# Mutations in a nanobody designed against a BON domain-containing protein

The target is a BON domain-containing protein from the Terrabacteria group.

Target sequence: MNTTRSIRITVRGRLSGHLAATFDGMTLVRGTGVTQLVGEVADQAHLHGLLSRVRDLGLELESVVVADPEPARPDREA

Starting nanobody, numbered sequentially like the target: QVQLVESGGGLVQAGGSLRLSCAASGYTSNIFTMGWFRQAPGKEREGVAAMLIGVDVALYADSVKGRFTISRDKGKNTVYLQMDSLKPEDTATYYCAADVLEGGRLSGEHWGQGTQVTVSS

Predicted starting complex, target first:
Amino acid sequence: MNTTRSIRITVRGRLSGHLAATFDGMTLVRGTGVTQLVGEVADQAHLHGLLSRVRDLGLELESVVVADPEPARPDREA
Amino acid sequence: QVQLVESGGGLVQAGGSLRLSCAASGYTSNIFTMGWFRQAPGKEREGVAAMLIGVDVALYADSVKGRFTISRDKGKNTVYLQMDSLKPEDTATYYCAADVLEGGRLSGEHWGQGTQVTVSS
């Protein structure tokens, strides 16, 4: 099992849960004045699809960062 | 406003290696991703590798994992594609591509002119 890394994409504004669901493999986390899309990006095609949706929706990107090296669940990887 | 120039293509025997370069110039501070696509005659263009520039995360197509490595030179806004263990099916025109932020939003994709890679058996 690979060590997984999550990417956090922060966009300005609030996204509805329905719009957030169009970002395959991402979980919506809301903050003050921003929405974060957090999840593992599996490959080049997955990234391209996510960015295409960001572009199509006209979302304002604030940041992209790598999340913690641990899995999104509380368990430790081997 | 962003220009991409590829180099490093050529003819190589199967099992050999090549390194492609893509230099970005112009207004490069807003480049969000850089990566590589390829297209063989009679086939659809396919993604090969991409890098999220701000965090240096590299992602690959399954067909090239373990053989190709994308990297970058932070000082020059240049990305590289190291291609090892080349196969005849890797023969294609390779294009550098970038996604650029304008006003905080992704604009259209920017493309280089392409560089030919030919792998003979």

All structures here are computed, and effects on binding are inferred from those models rather than measured.

1. The first candidate has arginine in place of the nanobody's Leu59, a CDR2 residue lying against the target's Val41, Asp43 and Leu47. The mutation is expected to reduce affinity sharply, and the starting design remains the baseline. No reliable complex emerges. In this setting, a possible attraction to Asp43 apparently does not make up for the leucine's hydrophobic contact.

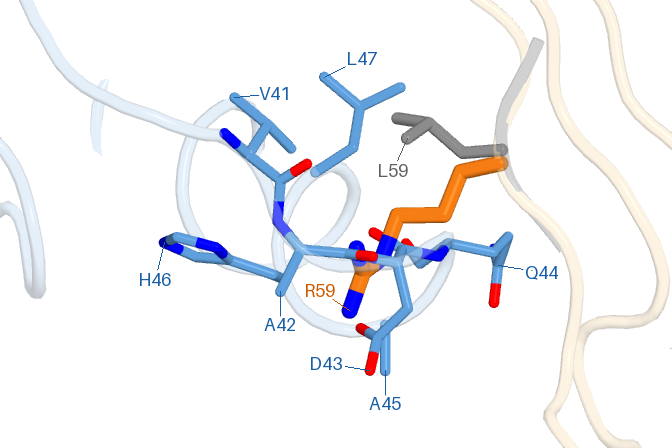
Arginine in place of Leu59, overlaid on the baseline pose near the target's Val41, Asp43 and Leu47, with the old side chain gray, the new one orange and target residues blue. In every panel, a dashed line is a polar contact in that particular model; only those that persist from model to model count as bonds in the text.

2. Arginine at 59 is now joined by leucine in place of Phe32 and arginine in place of Gly104. Phe32, in CDR1, touches the target's Leu51, Leu61 and Val64, while Gly104, in CDR3, shares a backbone hydrogen bond with Leu61. A large loss of affinity is expected, and the baseline stands. The binding mode is uncertain, and since Arg59 alone has that effect, little is learned about its companions.

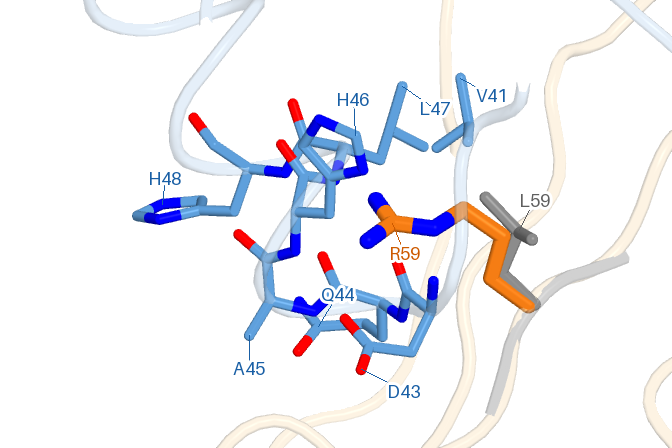
Arginine in place of Leu59, overlaid on the baseline pose beside the target's Val41, Asp43 and Leu47.

3. Arginine in place of Gly104, the backbone partner of the target's Leu61, is tested alone. Affinity is expected to stay about the same, so the mutation is not kept. The backbone bond survives, and the side chain lies against the target's Glu60 and Arg12. Repulsion from Arg12 may offset the added contact.

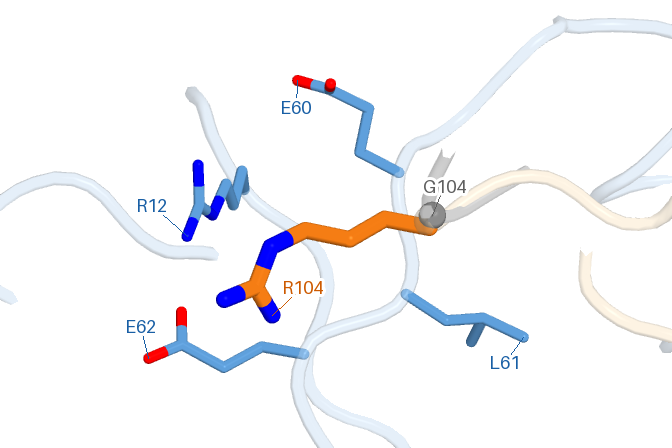
Arginine in place of Gly104, with the target's Arg12, Glu60, Leu61 and Glu62.

4. This candidate has aspartate in place of Leu59, arginine in place of Gly103 and asparagine in place of Gly108. The leucine contacts the target's Val41, Asp43 and Leu47; the CDR3 glycines only graze its Glu60 and Arg55, respectively. The set is expected to reduce affinity greatly and is dropped. No dependable pose is found. A carboxylate beside the target's Asp43 is a plausible liability, though replacing the glycines could also disturb the loop.

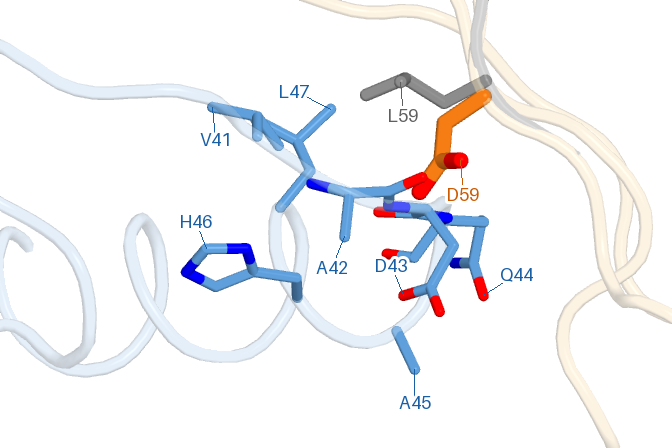
Aspartate in place of Leu59, overlaid on the baseline pose near the target's Val41, Asp43 and Leu47.

5. Leucine in place of Phe32 is the sole mutation, removing the ring that meets the target's Leu51, Leu61 and Val64. It is expected to enhance affinity and becomes part of the baseline. Leu32 keeps Leu51 and Val64, and the nanobody's Leu52 now reaches Val64 too, although CDR2 loses contact with the target's Ile7 and Val65. A smaller hydrophobic side chain may let the neighboring loops settle better on this patch.

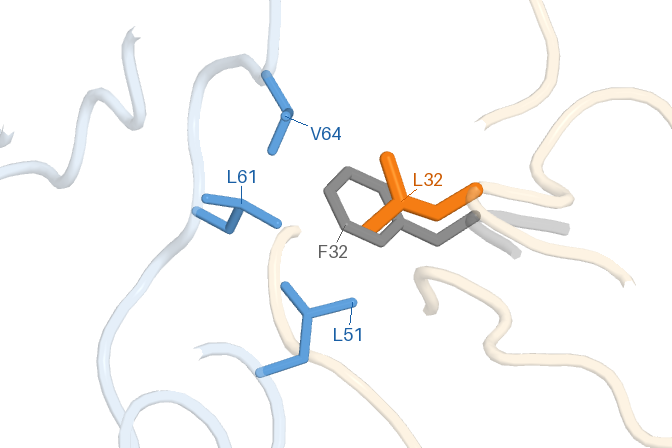
Leucine in place of Phe32, with the target's Leu51, Leu61 and Val64.

6. Next come tryptophan in place of Val55, tyrosine in place of Gly104 and glutamate in place of Leu106. Val55, in CDR2, touches the target's Val66, Gly104 bonds to its Leu61, and Leu106, in CDR3, rests on its Leu51, Val54, Arg55 and Leu61. Expected affinity falls steeply, leaving the baseline unchanged. The complex cannot be modelled with confidence. Burying glutamate among mostly nonpolar residues would be costly, but either aromatic group could also be responsible.

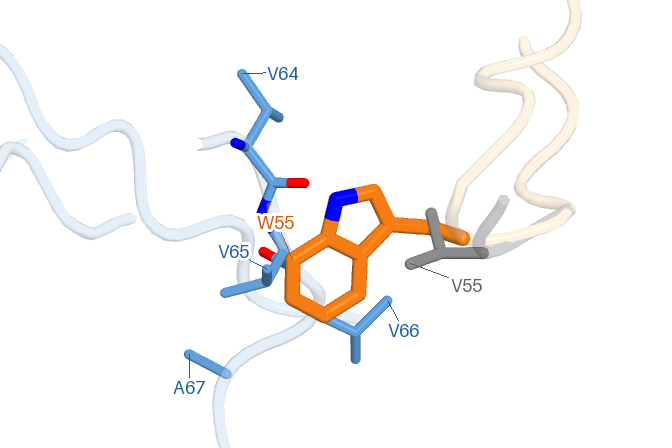
Tryptophan in place of Val55, overlaid on the baseline pose by the target's Val64, Val65 and Val66.

7. Aspartate in place of Leu59 is combined with phenylalanine in place of Gly104 and arginine in place of Ser107. Here Leu59 touches the target's Val41, Asp43, Gln44 and Leu47, Gly104 pairs with its Leu61, and Ser107 brushes its Arg55. These mutations are expected to reduce affinity severely, and none is retained. The nanobody has no clear placement. Like charges could meet at both Asp43 and Arg55 of the target, although no single cause is isolated.

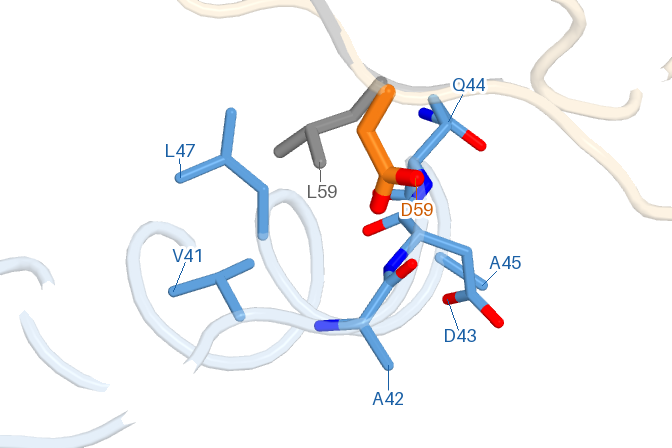
Aspartate in place of Leu59, overlaid on the baseline pose near the target's Asp43, Gln44 and Leu47.

8. Arginine in place of Leu32 alters the side chain that sits on the target's Leu51 and Val64. The expected result is much weaker binding, so leucine stays. No credible pose remains, probably because this nonpolar patch cannot repay the cost of stripping water from a charged group.

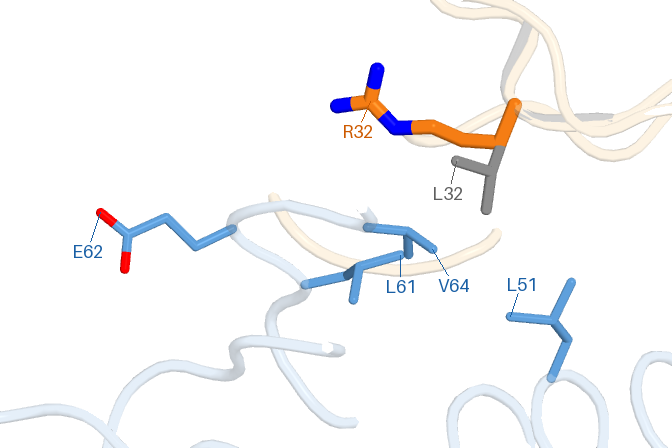
Arginine in place of Leu32, overlaid on the baseline pose against the target's Leu51, Leu61 and Val64.

9. Tryptophan in place of Val55, which contacts the target's Val66, is examined by itself. It is expected to reduce affinity drastically and is set aside. The model offers no trustworthy arrangement. The indole may be too bulky to fit against this target strand, which would be enough to account for candidate 6.

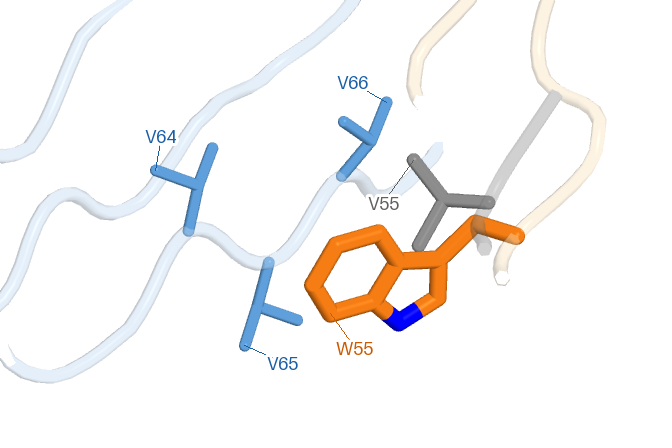
Tryptophan in place of Val55, with the target's Val64, Val65 and Val66.

10. The mutations are alanine in place of Leu32, glycine in place of Leu101 and methionine in place of Gly103. Leu32 covers the target's Leu51 and Val64, Leu101 in CDR3 meets its Leu61, and Gly103 lightly touches its Glu60. Affinity is expected to drop heavily, and the baseline holds. The pose is unresolved. Trimming both leucines plausibly leaves the hydrophobic patch poorly covered, though the methionine may contribute.

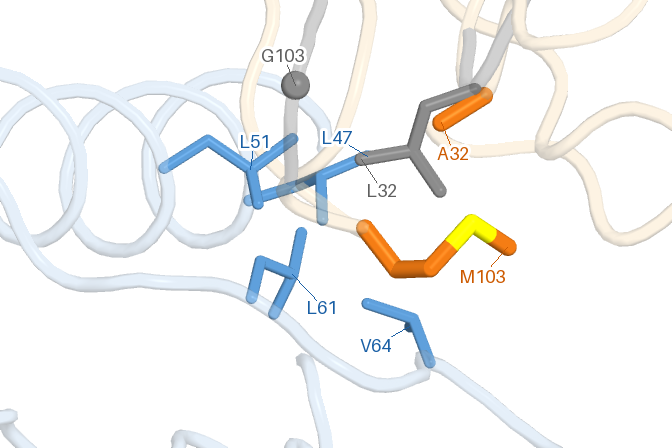
Methionine in place of Gly103 and alanine in place of Leu32, overlaid on the baseline pose near the target's Leu51, Leu61 and Val64.

11. This candidate carries aspartate in place of Leu32, arginine in place of Leu59 and lysine in place of Arg105. Leu32 contacts the target's Leu51 and Val64, and Leu59 its Val41, Asp43, Gln44 and Leu47. Arg105, in CDR3, touches the target's Glu60 and hydrogen-bonds to its Gly58 backbone. Together they are expected to reduce affinity greatly, so all are discarded. No convincing complex forms. A charge at 32 is again a suspect, but Arg59 and Lys105 cloud the attribution.

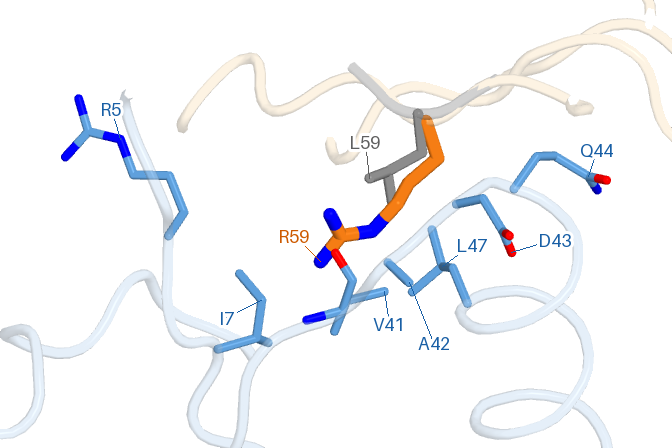
Arginine in place of Leu59, overlaid on the baseline pose near the target's Val41, Asp43 and Leu47.

12. Arginine in place of Gly104 returns, this time alongside Leu32, with the glycine still bonded to the target's Leu61 backbone. The mutation is expected to enhance affinity and enters the baseline. Arg104 preserves that bond, lies against the target's Arg12 and Glu60, and forms a salt bridge with its Glu62, while the nanobody's Arg105 leaves Glu60. The bridge, absent in candidate 3, may outweigh repulsion from Arg12.

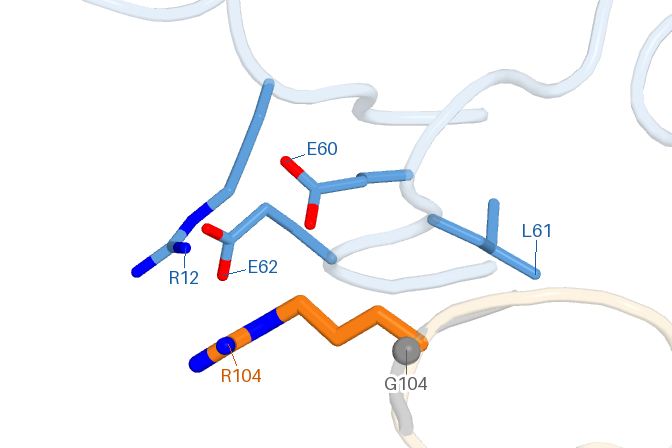
Arginine in place of Gly104, among the target's Arg12, Glu60, Leu61 and Glu62.

13. Threonine in place of Ile53 accompanies phenylalanine in place of Asp99 and asparagine in place of Arg104. Ile53, in CDR2, has no consistent target contact. Asp99, in CDR3, forms a salt bridge with the target's Arg55, and Arg104 engages its Arg12 and Glu60 through Glu62. The combination is expected to reduce affinity and is not adopted. Phe99 meets the target's His48, Leu51 and Ser52, and Asn104 keeps Glu60 and the Leu61 bond. Both salt bridges vanish, as does a backbone bond between framework Tyr60 and the target's Gln44; these losses may outweigh the new packing.

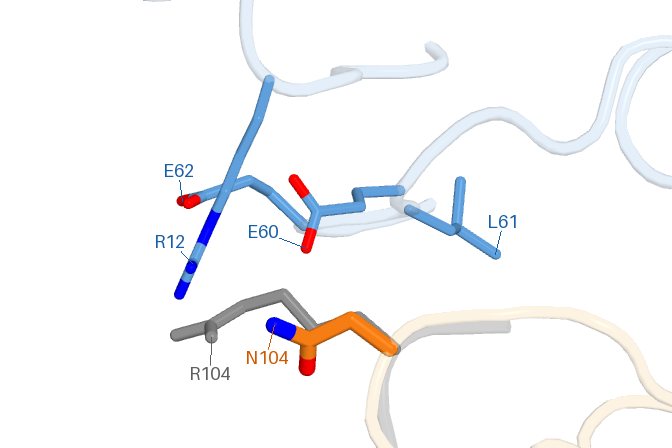
Asparagine in place of Arg104, with the target's Arg12, Glu60, Leu61 and Glu62.

14. Proline in place of Glu109 removes a CDR3 side chain that hydrogen-bonds to the target's His48. An enhancement of affinity is expected, and proline is carried forward. It only skims the target's His48 and Arg55, but the backbone of the nanobody's Gly108 gains a hydrogen bond to Arg55, while Arg105 loses its bond to the target's Gly58. Proline restricts backbone rotation, so the benefit may come from loop shape.

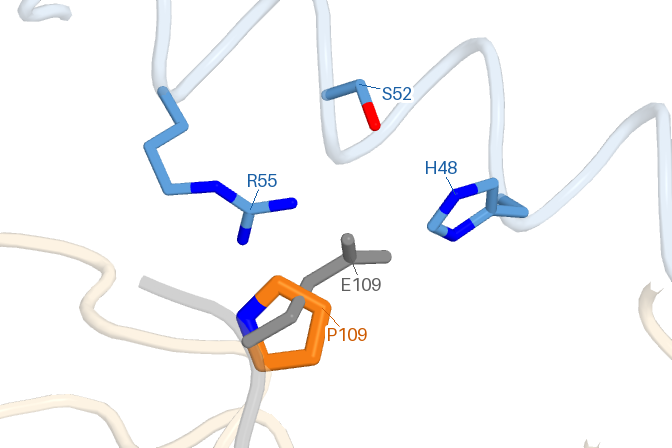
Proline in place of Glu109, near the target's His48, Ser52 and Arg55.

15. Here there is phenylalanine in place of Leu32, asparagine in place of Arg104 and aspartate in place of Pro109. Leu32 touches the target's Leu51 and Val64, Arg104 its Arg12, Glu60 and Leu61, and Pro109 just reaches its His48 and Arg55. This candidate is expected to reduce affinity substantially, and the baseline is kept. Phe32 regains the target's Leu61 and Asn104 holds the backbone bond, but Asp109 finds no lasting partner and Gly108 loses its bond to Arg55. Undoing several earlier gains at once probably explains the decline.

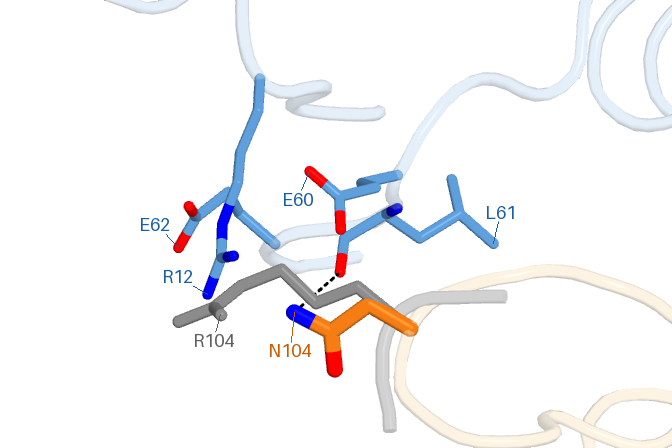
Asparagine in place of Arg104, beside the target's Arg12, Glu60, Leu61 and Glu62.

16. Isoleucine in place of Val55 joins phenylalanine in place of Asp99 and asparagine in place of Arg104. Val55 contacts the target's Val66, Asp99 pairs with its Arg55, and Arg104 spans its Arg12, Glu60 and Leu61. The trio is expected to enhance affinity and defines the new baseline. Ile55 extends to the target's Val65, Phe99 covers its His48 and Leu51, and Asn104 keeps the backbone bond without touching Arg12. Added hydrophobic contact is a plausible cause. The contrast with candidate 13 could reflect Ile55, the retained Ile53 or the presence of Pro109.

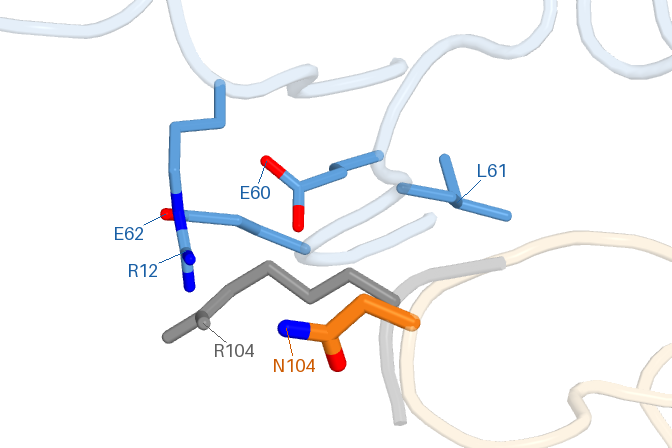
Asparagine in place of Arg104, shown with the target's Arg12, Glu60, Leu61 and Glu62.

17. The candidate has phenylalanine in place of Leu32, isoleucine in place of Leu59 and tyrosine in place of Phe99. On the target, Leu32 meets Leu51 and Val64, Leu59 meets Val41, Asp43 and Leu47, and Phe99 meets His48 and Leu51. Lower affinity is expected, so the baseline stays. Phe32 adds Leu61, Ile59 keeps the leucine's partners, and Tyr99 hydrogen-bonds to His48. Despite some new contacts elsewhere, the nanobody's Leu52 leaves the target's Leu47 and Val64, and Tyr60 loses its bond to Gln44. The larger residue at 32 may displace CDR2, consistent with candidate 5.

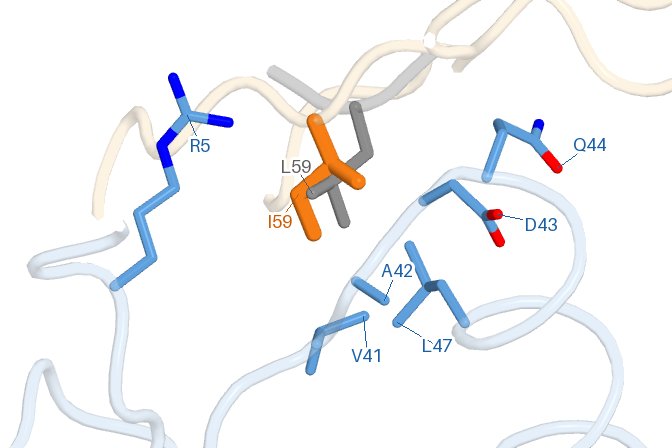
Isoleucine in place of Leu59, with the target's Val41, Asp43 and Leu47.

18. Serine in place of Thr33 comes with arginine in place of both Leu59 and Asn104. Thr33, in CDR1, grazes the target's Leu47 and Leu51, Leu59 rests on its Val41, Asp43 and Leu47, and Asn104 engages its Glu60 and Leu61. The mutations are expected to enhance affinity and are all retained. Ser33 brushes only Leu51, and Arg104 again reaches Arg12 while keeping the Leu61 bond. Arg59 lies against Val41 and Asp43 and hydrogen-bonds to the Val41 backbone. Stronger anchoring elsewhere may now accommodate it, but the contacts do not settle why it fares differently than in candidate 1.

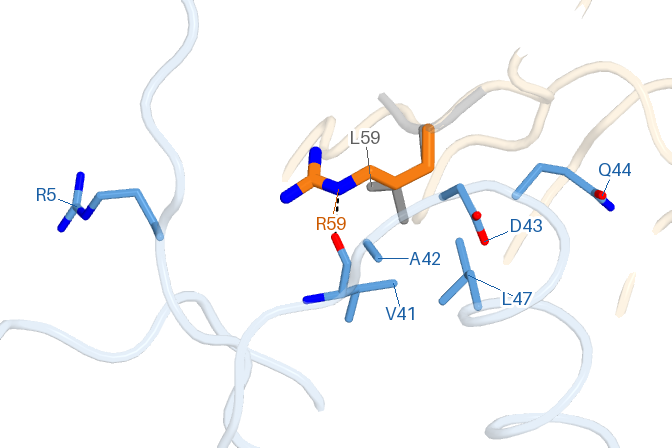
Arginine in place of Leu59, with the target's Val41, Asp43 and Leu47.

Candidate 18 is the best design overall, with a confidently modelled interface and a predicted affinity far above that of the start. Its mutated residues are Leu32, Ser33, Ile55, Arg59, Phe99, Arg104 and Pro109.

Final sequence: QVQLVESGGGLVQAGGSLRLSCAASGYTSNILSMGWFRQAPGKEREGVAAMLIGIDVARYADSVKGRFTISRDKGKNTVYLQMDSLKPEDTATYYCAAFVLEGRRLSGPHWGQGTQVTVSS

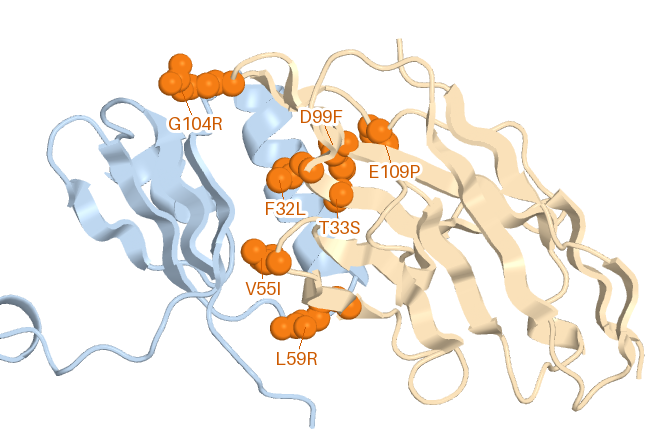
The final complex, with the target pale blue, the nanobody pale orange and side chains that differ from the start as orange spheres.

The predictions favor a binder that covers the target's hydrophobic surface around Leu47, Leu51, Val54, Leu61 and Val64. Leucines at nanobody positions 32, 52, 101 and 106 do this, with leucine preferred to phenylalanine at 32. Isoleucine at 55 fits along the target's Val64 to Val66, and phenylalanines at 37 and 99 meet its His48, though Ile55 and Phe99 are never tested alone.

Around that core, the models favor backbone hydrogen bonds from nanobody positions 60, 104 and 108 to the target's Gln44, Leu61 and Arg55, respectively, with proline at 109 apparently shaping the loop. Arginine can suit position 104, beside the target's Glu60 and Glu62, but its benefit depends on the rest of the design, and at 59 it is accommodated only in the final combination. The predictions argue against a charge at 32 and tryptophan at 55 and, less directly, against acidic residues at 59 or 106 and trimming the leucines at 32 and 101.